The starting design was an antibody Fv modeled against a mostly helical face of sporulation initiation phosphotransferase F from Verrucomicrobiota. All structures and effects on binding were computed, and none was tested experimentally.

Target sequence: MPRPLILTIDDSKALRLFIAKALANFQCDTDEASNGFNAFFAIERARPDLILLDVLMPVMEGWETLRRLKAAPELADIPVIMLTSPADRPLIAELLTMGAAGTVMKPFNEAALLEAIKPVLKLKPAKR

Starting design: VH: QVQLQESGPGLVKPSETLSLTCTVSGFTSSLTFFHWVRQAPGKGLEWLGVINLMGLSNYNTPFTSRLTISVDTSKNQFSLKLSSVTAADTAVYYCARSRRGALDHWGQGTLVTVSS VL: EIVLTQSPDFQSVTPKEKVTITCRASQSVNKYLHWYQQKPDQSPKLLIKHASTLVSGIPSRFSGSGSGTDFTLTINSLEAEDAATYYCQQSEDNKTTFGQGTKLEIK

A model of the two together, with the target as the first chain:
Amino acid sequence: MPRPLILTIDDSKALRLFIAKALANFQCDTDEASNGFNAFFAIERARPDLILLDVLMPVMEGWETLRRLKAAPELADIPVIMLTSPADRPLIAELLTMGAAGTVMKPFNEAALLEAIKPVLKLKPAKR
Amino acid sequence: QVQLQESGPGLVKPSETLSLTCTVSGFTSSLTFFHWVRQAPGKGLEWLGVINLMGLSNYNTPFTSRLTISVDTSKNQFSLKLSSVTAADTAVYYCARSRRGALDHWGQGTLVTVSS
Amino acid sequence: EIVLTQSPDFQSVTPKEKVTITCRASQSVNKYLHWYQQKPDQSPKLLIKHASTLVSGIPSRFSGSGSGTDFTLTINSLEAEDAATYYCQQSEDNKTTFGQGTKLEIK
Repeated sequence: MPRPLILTIDDSKALRLFIAKALANFQCDTDEASNGFNAFFAIERARPDLILLDVLMPVMEGWETLRRLKAAPELADIPVIMLTSPADRPLIAELLTMGAAGTVMKPFNEAALLEAIKPVLKLKPAKR
Repeated sequence: QVQLQESGPGLVKPSETLSLTCTVSGFTSSLTFFHWVRQAPGKGLEWLGVINLMGLSNYNTPFTSRLTISVDTSKNQFSLKLSSVTAADTAVYYCARSRRGALDHWGQGTLVTVSS
Repeated sequence: EIVLTQSPDFQSVTPKEKVTITCRASQSVNKYLHWYQQKPDQSPKLLIKHASTLVSGIPSRFSGSGSGTDFTLTINSLEAEDAATYYCQQSEDNKTTFGQGTKLEIK
């Protein structure tokens, strides 16, 4: 049975660890990148089924990563959920217009994360 | 099918800049990564750096001050410039393409000799 | 930087024998380790990708195994044309590295 791969792109190690722990309850593999360059290397190395993408530094960096993902034909169909902060609220409509599949507002708990994922990726509980 | 070929001068004087071009033919995507790898006579493979068609690049740490890798998408070429060369930079230089991290296509290699 | 250490550096082997070459990484590279064959005056050729996936067109006598830090390339019944230098390469890090190489010669 294929295990979906979820890539988290965020410069916060604590958030990446939280997300990895939440996803460990499901039958999936996880990968990480701490910035936009490492993200594209990770994607080329192992194509994910879902990307969780922070609007990291100035909103433009996460926005630029999303733009590049959606401009590349071989990557444009990978669902991208944006991990947003309250400061990003004015940009949410534009991120969705650019092709983000959804957003989840920080801080979020495990349930909020999973509800954001559910429409775009089916996850089976762990222990197979 | 992707094919790669290195070109450039085979002899470079010490302290000058070594300059090579890799010409890519066949299909490529904007996410394809292209690498420079060298091999000194009788020695192993040494990775120099990587670039993709979006201009995202990274270099092996000892070379960060001397190495520039660039891409010209209008000519399907990417290039290497290594400044301040010494005899230690004498090597066969390869360009290569990676897919999912594996270097699945290599150029034939070109010998560059650094000598006065 | 992730250092890859191969063993042995050199091996003289008899045709039809089983040959094992190891690659040890200084930190986990998961399965992102690849094996290459290089014959004299030729470019390297990819044999095995992602630890264990045989590349199309490569003879089935070649196999790879391992994950994390310890990897093995195996040639089950050595042929004369397998005399070459073999390299491992990791792609876990965006700064790729190679092992130092293992030279195989035929007795």

Numbering is sequential along each chain. Binder residues carry the prefix VH or VL, and unprefixed residues belong to the target. VH F33, VH M54, VH L56, VH N58 and VL N94 covered an aromatic patch formed by F37, F40 and F41. VH R100, VL Y32 and VL E92 met the neighboring charged pair, E44 and R45, while the first VH loop reached E74 and L75. Each variant was built from and compared with the parent, the best design at that point.

VH L31W replaced a leucine that rested against E74 and L75. Under this replacement, the interface was predicted to become far weaker. The tryptophan could not be placed reliably, so crowding by its larger ring remained only a plausible explanation.

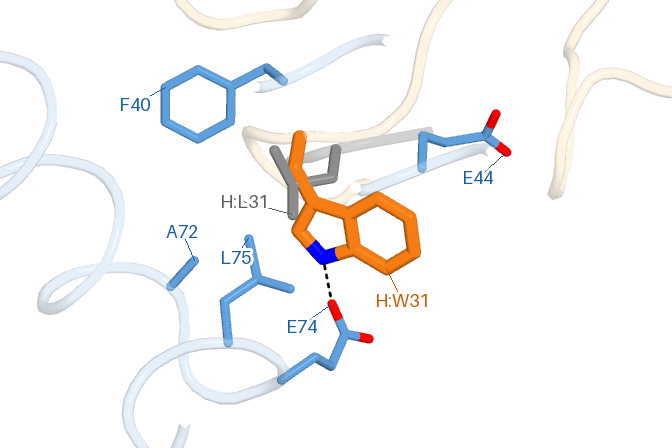
VH L31W near F40, E44, E74 and L75, with the old side chain gray, the new one orange and target residues blue. Dashes in these pictures mark polar contacts in a single prediction; only those that persist from model to model count as bonds in the text.

VH S98M changed a serine that only grazed E44. With methionine in the binder, predicted affinity rose, and this variant became the parent. The longer side chain lay against F41 and E44, probably filling space that serine had left open. VH F33 also reached F37, and the VH G101 backbone formed a hydrogen bond to E44.

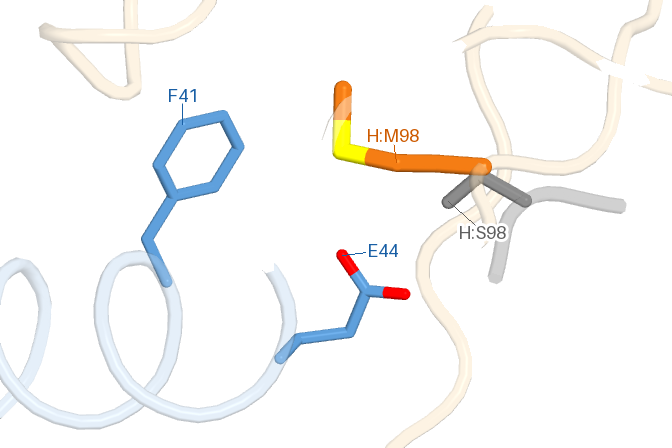
VH S98M beside F41 and E44.

VH R99K and VL N94T altered an arginine at the fringe of E44 and an asparagine that touched F37 and F41 and hydrogen-bonded to N38. Adding them was expected to make little difference to binding. Threonine preserved the aromatic contacts and the hydrogen bond, and lysine stayed peripheral, consistent with two conservative exchanges.

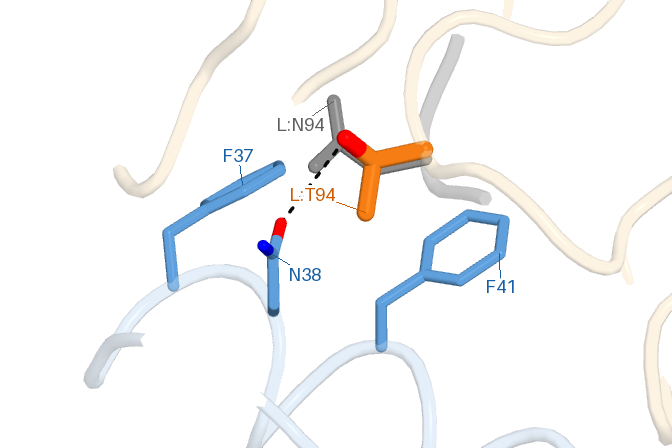
VL N94T with F37, N38 and F41.

VH S29R/F33Q replaced a serine hydrogen-bonded to E74 and a phenylalanine set among F37, F40, F41 and E44. The modeled interface became weaker. Arginine hardly reached E74, and glutamine kept only F41 and E44. Reduced coverage of the aromatic patch was a likely cause, although the two replacements were not separated.

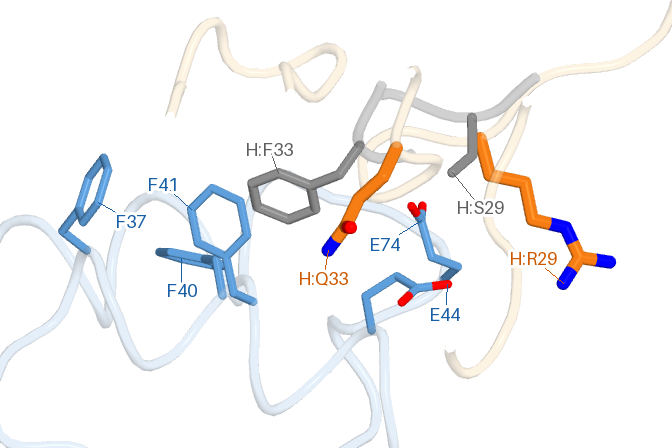
VH S29R/F33Q with F37, F40, F41, E44 and E74.

VH F33I changed the same central phenylalanine, and VL H50D a histidine that brushed R45. With both in place, computed affinity fell sharply. Isoleucine missed F37 and F40, and aspartate found no stable partner. Hydrophobicity alone may not substitute for a broad ring, though the aspartate could also have contributed.

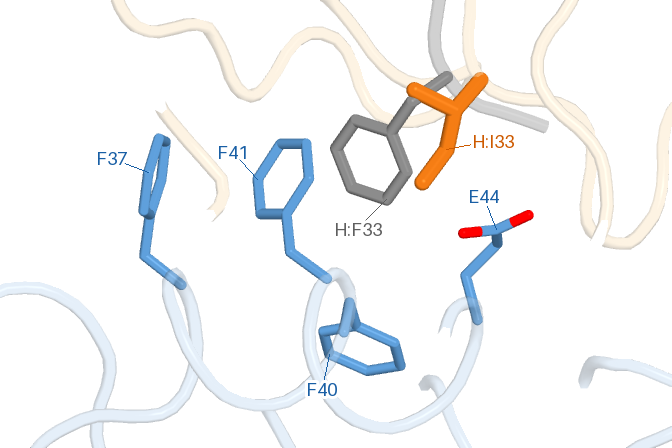
VH F33I among F37, F40, F41 and E44.

VH L56V shortened a leucine that spanned F37 and F40. This was expected to weaken binding. Valine retained F37 but lost F40, suggesting that the extra length of leucine was needed to reach across the patch.

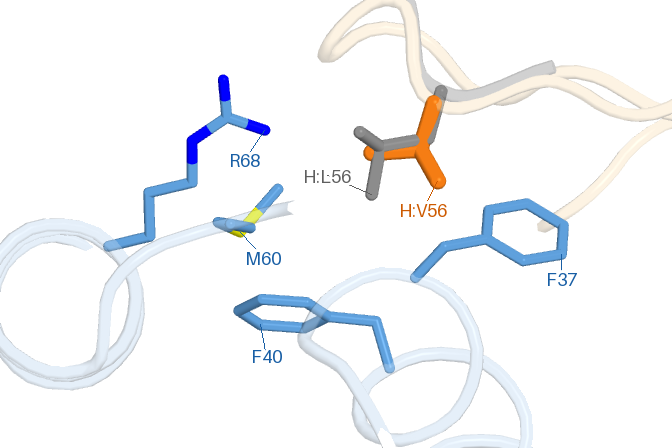
VH L56V with F37, F40, M60 and R68.

VL N30F replaced an asparagine with no persistent target contact. The predicted interface was neither clearly stronger nor weaker. Phenylalanine only skimmed E32, probably burying little surface. Elsewhere, new hydrogen bonds to N38 accompanied loss of the salt bridge between VL E92 and R45.

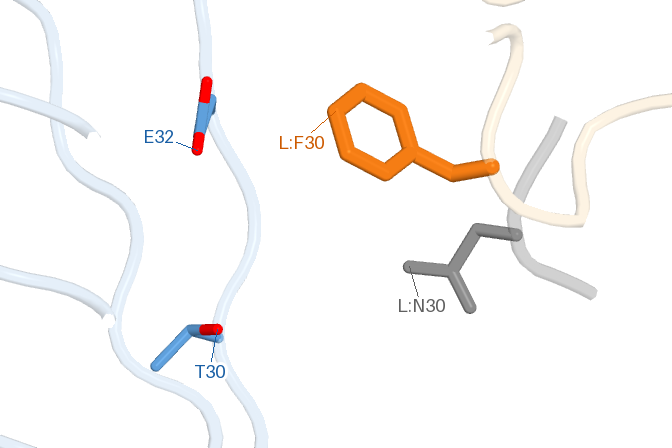
VL N30F near T30 and E32.

VH R99N and VL N94L changed the arginine bordering E44 and the asparagine contacting F37, N38 and F41. When they were introduced, predicted affinity held. The new VH asparagine remained marginal, while leucine kept the aromatic contacts without the bond to N38. That bond appeared dispensable here, although repacking of VH L31 may have compensated.

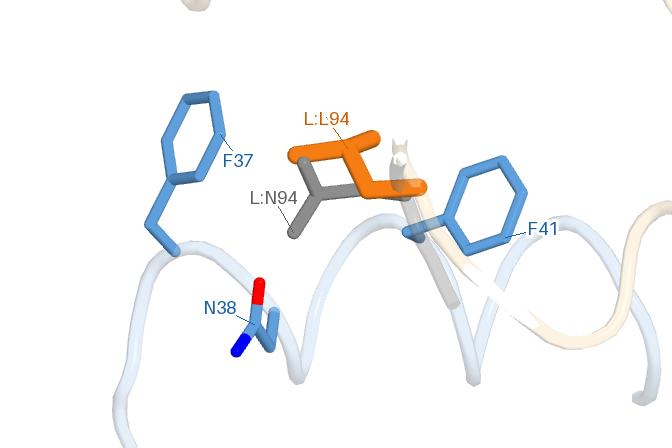
VL N94L with F37, N38 and F41.

VH S29R/H35D replaced the serine bonded to E74 and a histidine in slight contact with F41. The pair was expected to leave binding much the same. Arginine lost the hydrogen bond and aspartate made no lasting contact, suggesting that neither original side chain was essential. This also pointed to VH F33Q as the likelier source of the loss in VH S29R/F33Q.

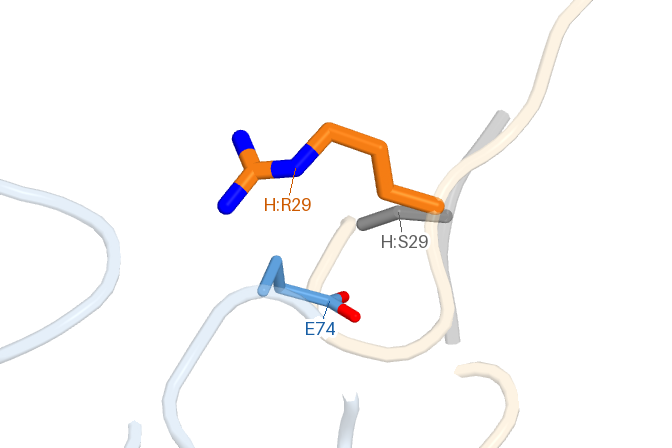
VH S29R beside E74.

VH M98N and VL E92Y exchanged the methionine lying against F41 and E44 and a glutamate that held R45 through a salt bridge and a backbone hydrogen bond. Under these replacements, the modeled interface stayed about as strong. Asparagine still touched F41 and hydrogen-bonded to E44, whereas tyrosine scarcely met E32 and R45. The new polar contact may have offset the losses.

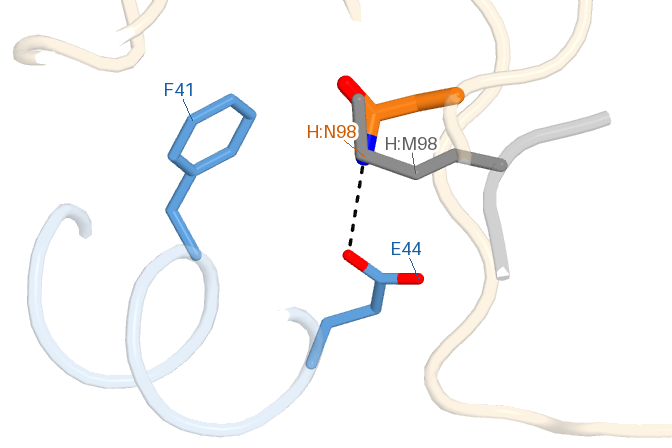
VH M98N beside F41 and E44.

VL E92Q/N94S altered the glutamate paired with R45 and the asparagine at F37, N38 and F41. Predicted affinity rose, and both replacements joined VH S98M in the parent. Glutamine kept the backbone bond to R45 without the salt bridge, and serine reproduced the contacts of asparagine. The contacts therefore did not explain the gain, and neither replacement could be credited alone.

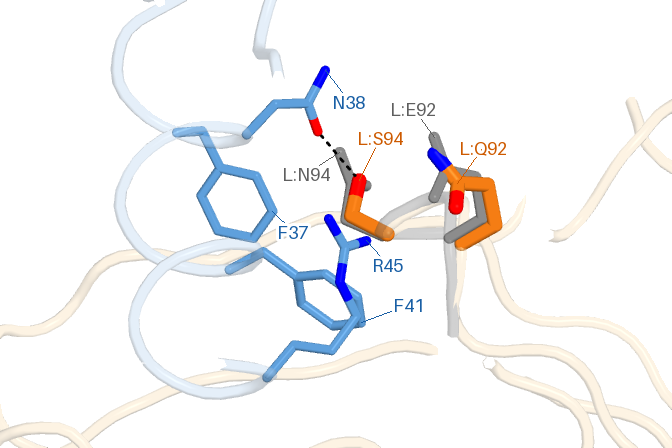
VL E92Q/N94S with F37, N38, F41 and R45.

VH M98K and VL D93E changed the methionine at F41 and E44 and an aspartate at the margin of F41. Adding them was predicted to loosen binding. Lysine nevertheless formed a salt bridge with E44 and a hydrogen bond to the F41 backbone, while glutamate stayed peripheral and VH M54 lost F40. The cost of burying a charge may have outweighed the new bonds.

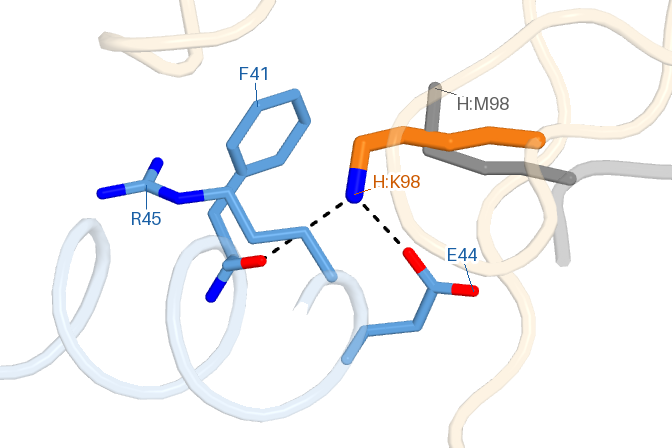
VH M98K with F41, E44 and R45.

VH S57V replaced a serine that lightly touched F37. The computed interface remained about equally strong. Valine came no more into play than serine, which suggested that this position lay outside the main contact area.

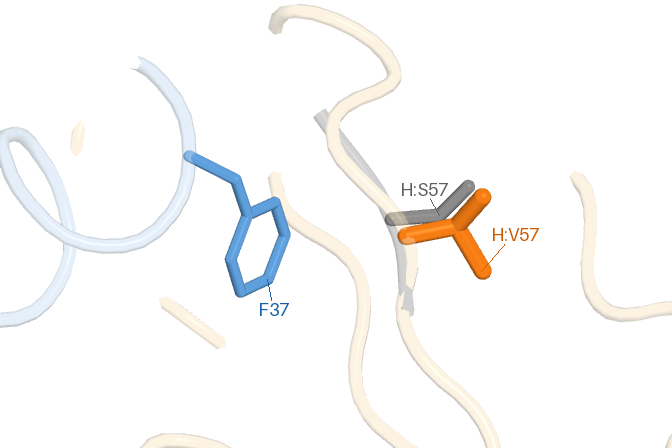
VH S57V near F37.

VH F33W and VL Y32R changed the phenylalanine at the center of the aromatic patch and a tyrosine resting on R45. With these in the binder, predicted affinity held. Tryptophan maintained contact with F37, F40, F41 and E44, and arginine lay against R45 despite their like charges. A larger ring thus seemed acceptable, although opposing effects could have canceled.

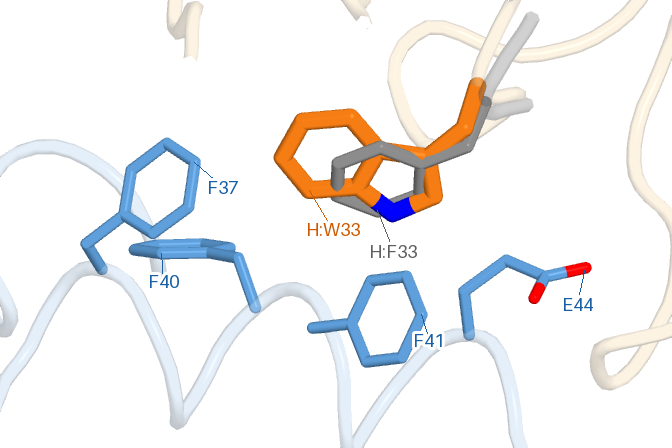
VH F33W among F37, F40, F41 and E44.

VH N58K and VL T96V replaced an asparagine against F37 and a threonine with no regular target contact. Adding them was expected to tighten binding, and both were carried into the parent. Lysine stayed on F37, and valine made a new contact with F41. Fuller nonpolar coverage of F41 was a plausible reason, but the replacements were not tested singly.

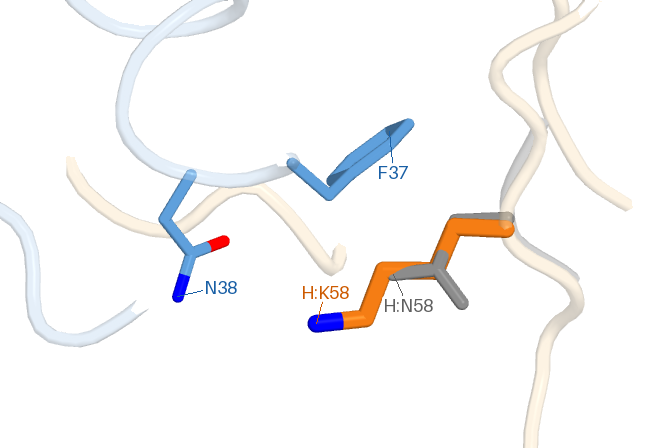
VH N58K beside F37 and N38.

VL S94Y enlarged the serine that touched F37 and F41 and hydrogen-bonded to N38. The modeled interface became far weaker. Tyrosine still met both rings, but the N38 bond and the contact between VL V96 and F41 disappeared. Because leucine had been tolerated without that bond, the bulk of tyrosine was the likelier problem.

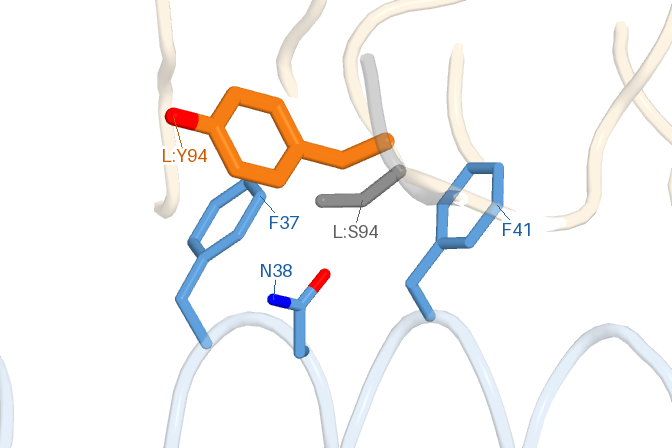
VL S94Y with F37, N38 and F41.

VL S91E/S94A changed a serine that touched F41 and bonded to R45 through its backbone, along with the serine at F37, N38 and F41. Predicted affinity fell. Both new side chains kept their aromatic contacts, but the hydrogen bonds to R45 and N38 were lost, including that from VL Q92, and VL V96 left F41. A larger, charged residue beside F41 may have disturbed the loop, though alanine could have shared responsibility.

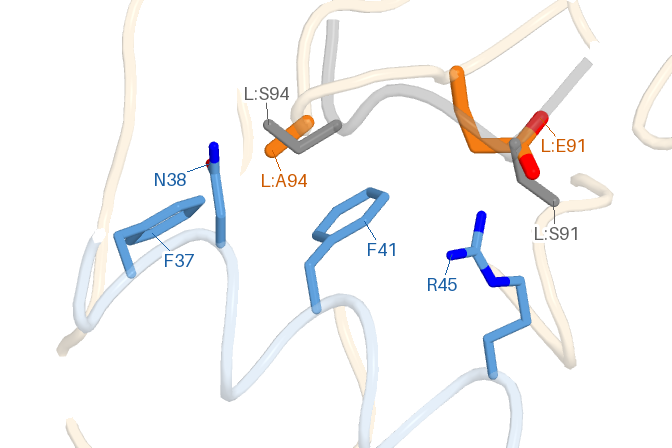
VL S91E/S94A with F37, N38, F41 and R45.

The best design overall carried VH S98M/N58K and VL E92Q/N94S/T96V. It was predicted to bind far better than the starting design, and its interface was modeled with confidence.

Final design: VH: QVQLQESGPGLVKPSETLSLTCTVSGFTSSLTFFHWVRQAPGKGLEWLGVINLMGLSKYNTPFTSRLTISVDTSKNQFSLKLSSVTAADTAVYYCARMRRGALDHWGQGTLVTVSS VL: EIVLTQSPDFQSVTPKEKVTITCRASQSVNKYLHWYQQKPDQSPKLLIKHASTLVSGIPSRFSGSGSGTDFTLTINSLEAEDAATYYCQQSQDSKVTFGQGTKLEIK

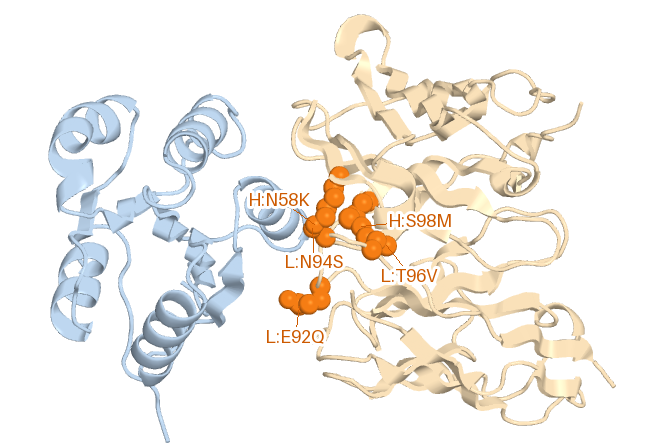
The final complex, with the target pale blue, the binder pale orange and side chains that differ from the start as orange spheres.

Taken together, the predictions favored broad nonpolar coverage of F37, F40 and F41: an aromatic ring at VH 33, leucine at VH 56 and methionine at VH 98, where asparagine was also tolerated in a paired variant. Lysine at VH 58 with valine at VL 96 was favored as a pair, as was glutamine at VL 92 with a small serine at VL 94. Around this core, leucine at VH 31 reached E74 and L75, and backbone hydrogen bonds tied VH R100 and VH G101 to E44, and VL S91 and VL Q92 to R45. Salt bridges to these charged residues brought no evident advantage.

The predictions disfavored bulky aromatic residues at VH 31 and VL 94 and a shorter side chain at VH 56. Less certainly, since the evidence came from paired replacements, they also disfavored removing the ring at VH 33 or placing a charge beside F41 at VH 98 or VL 91.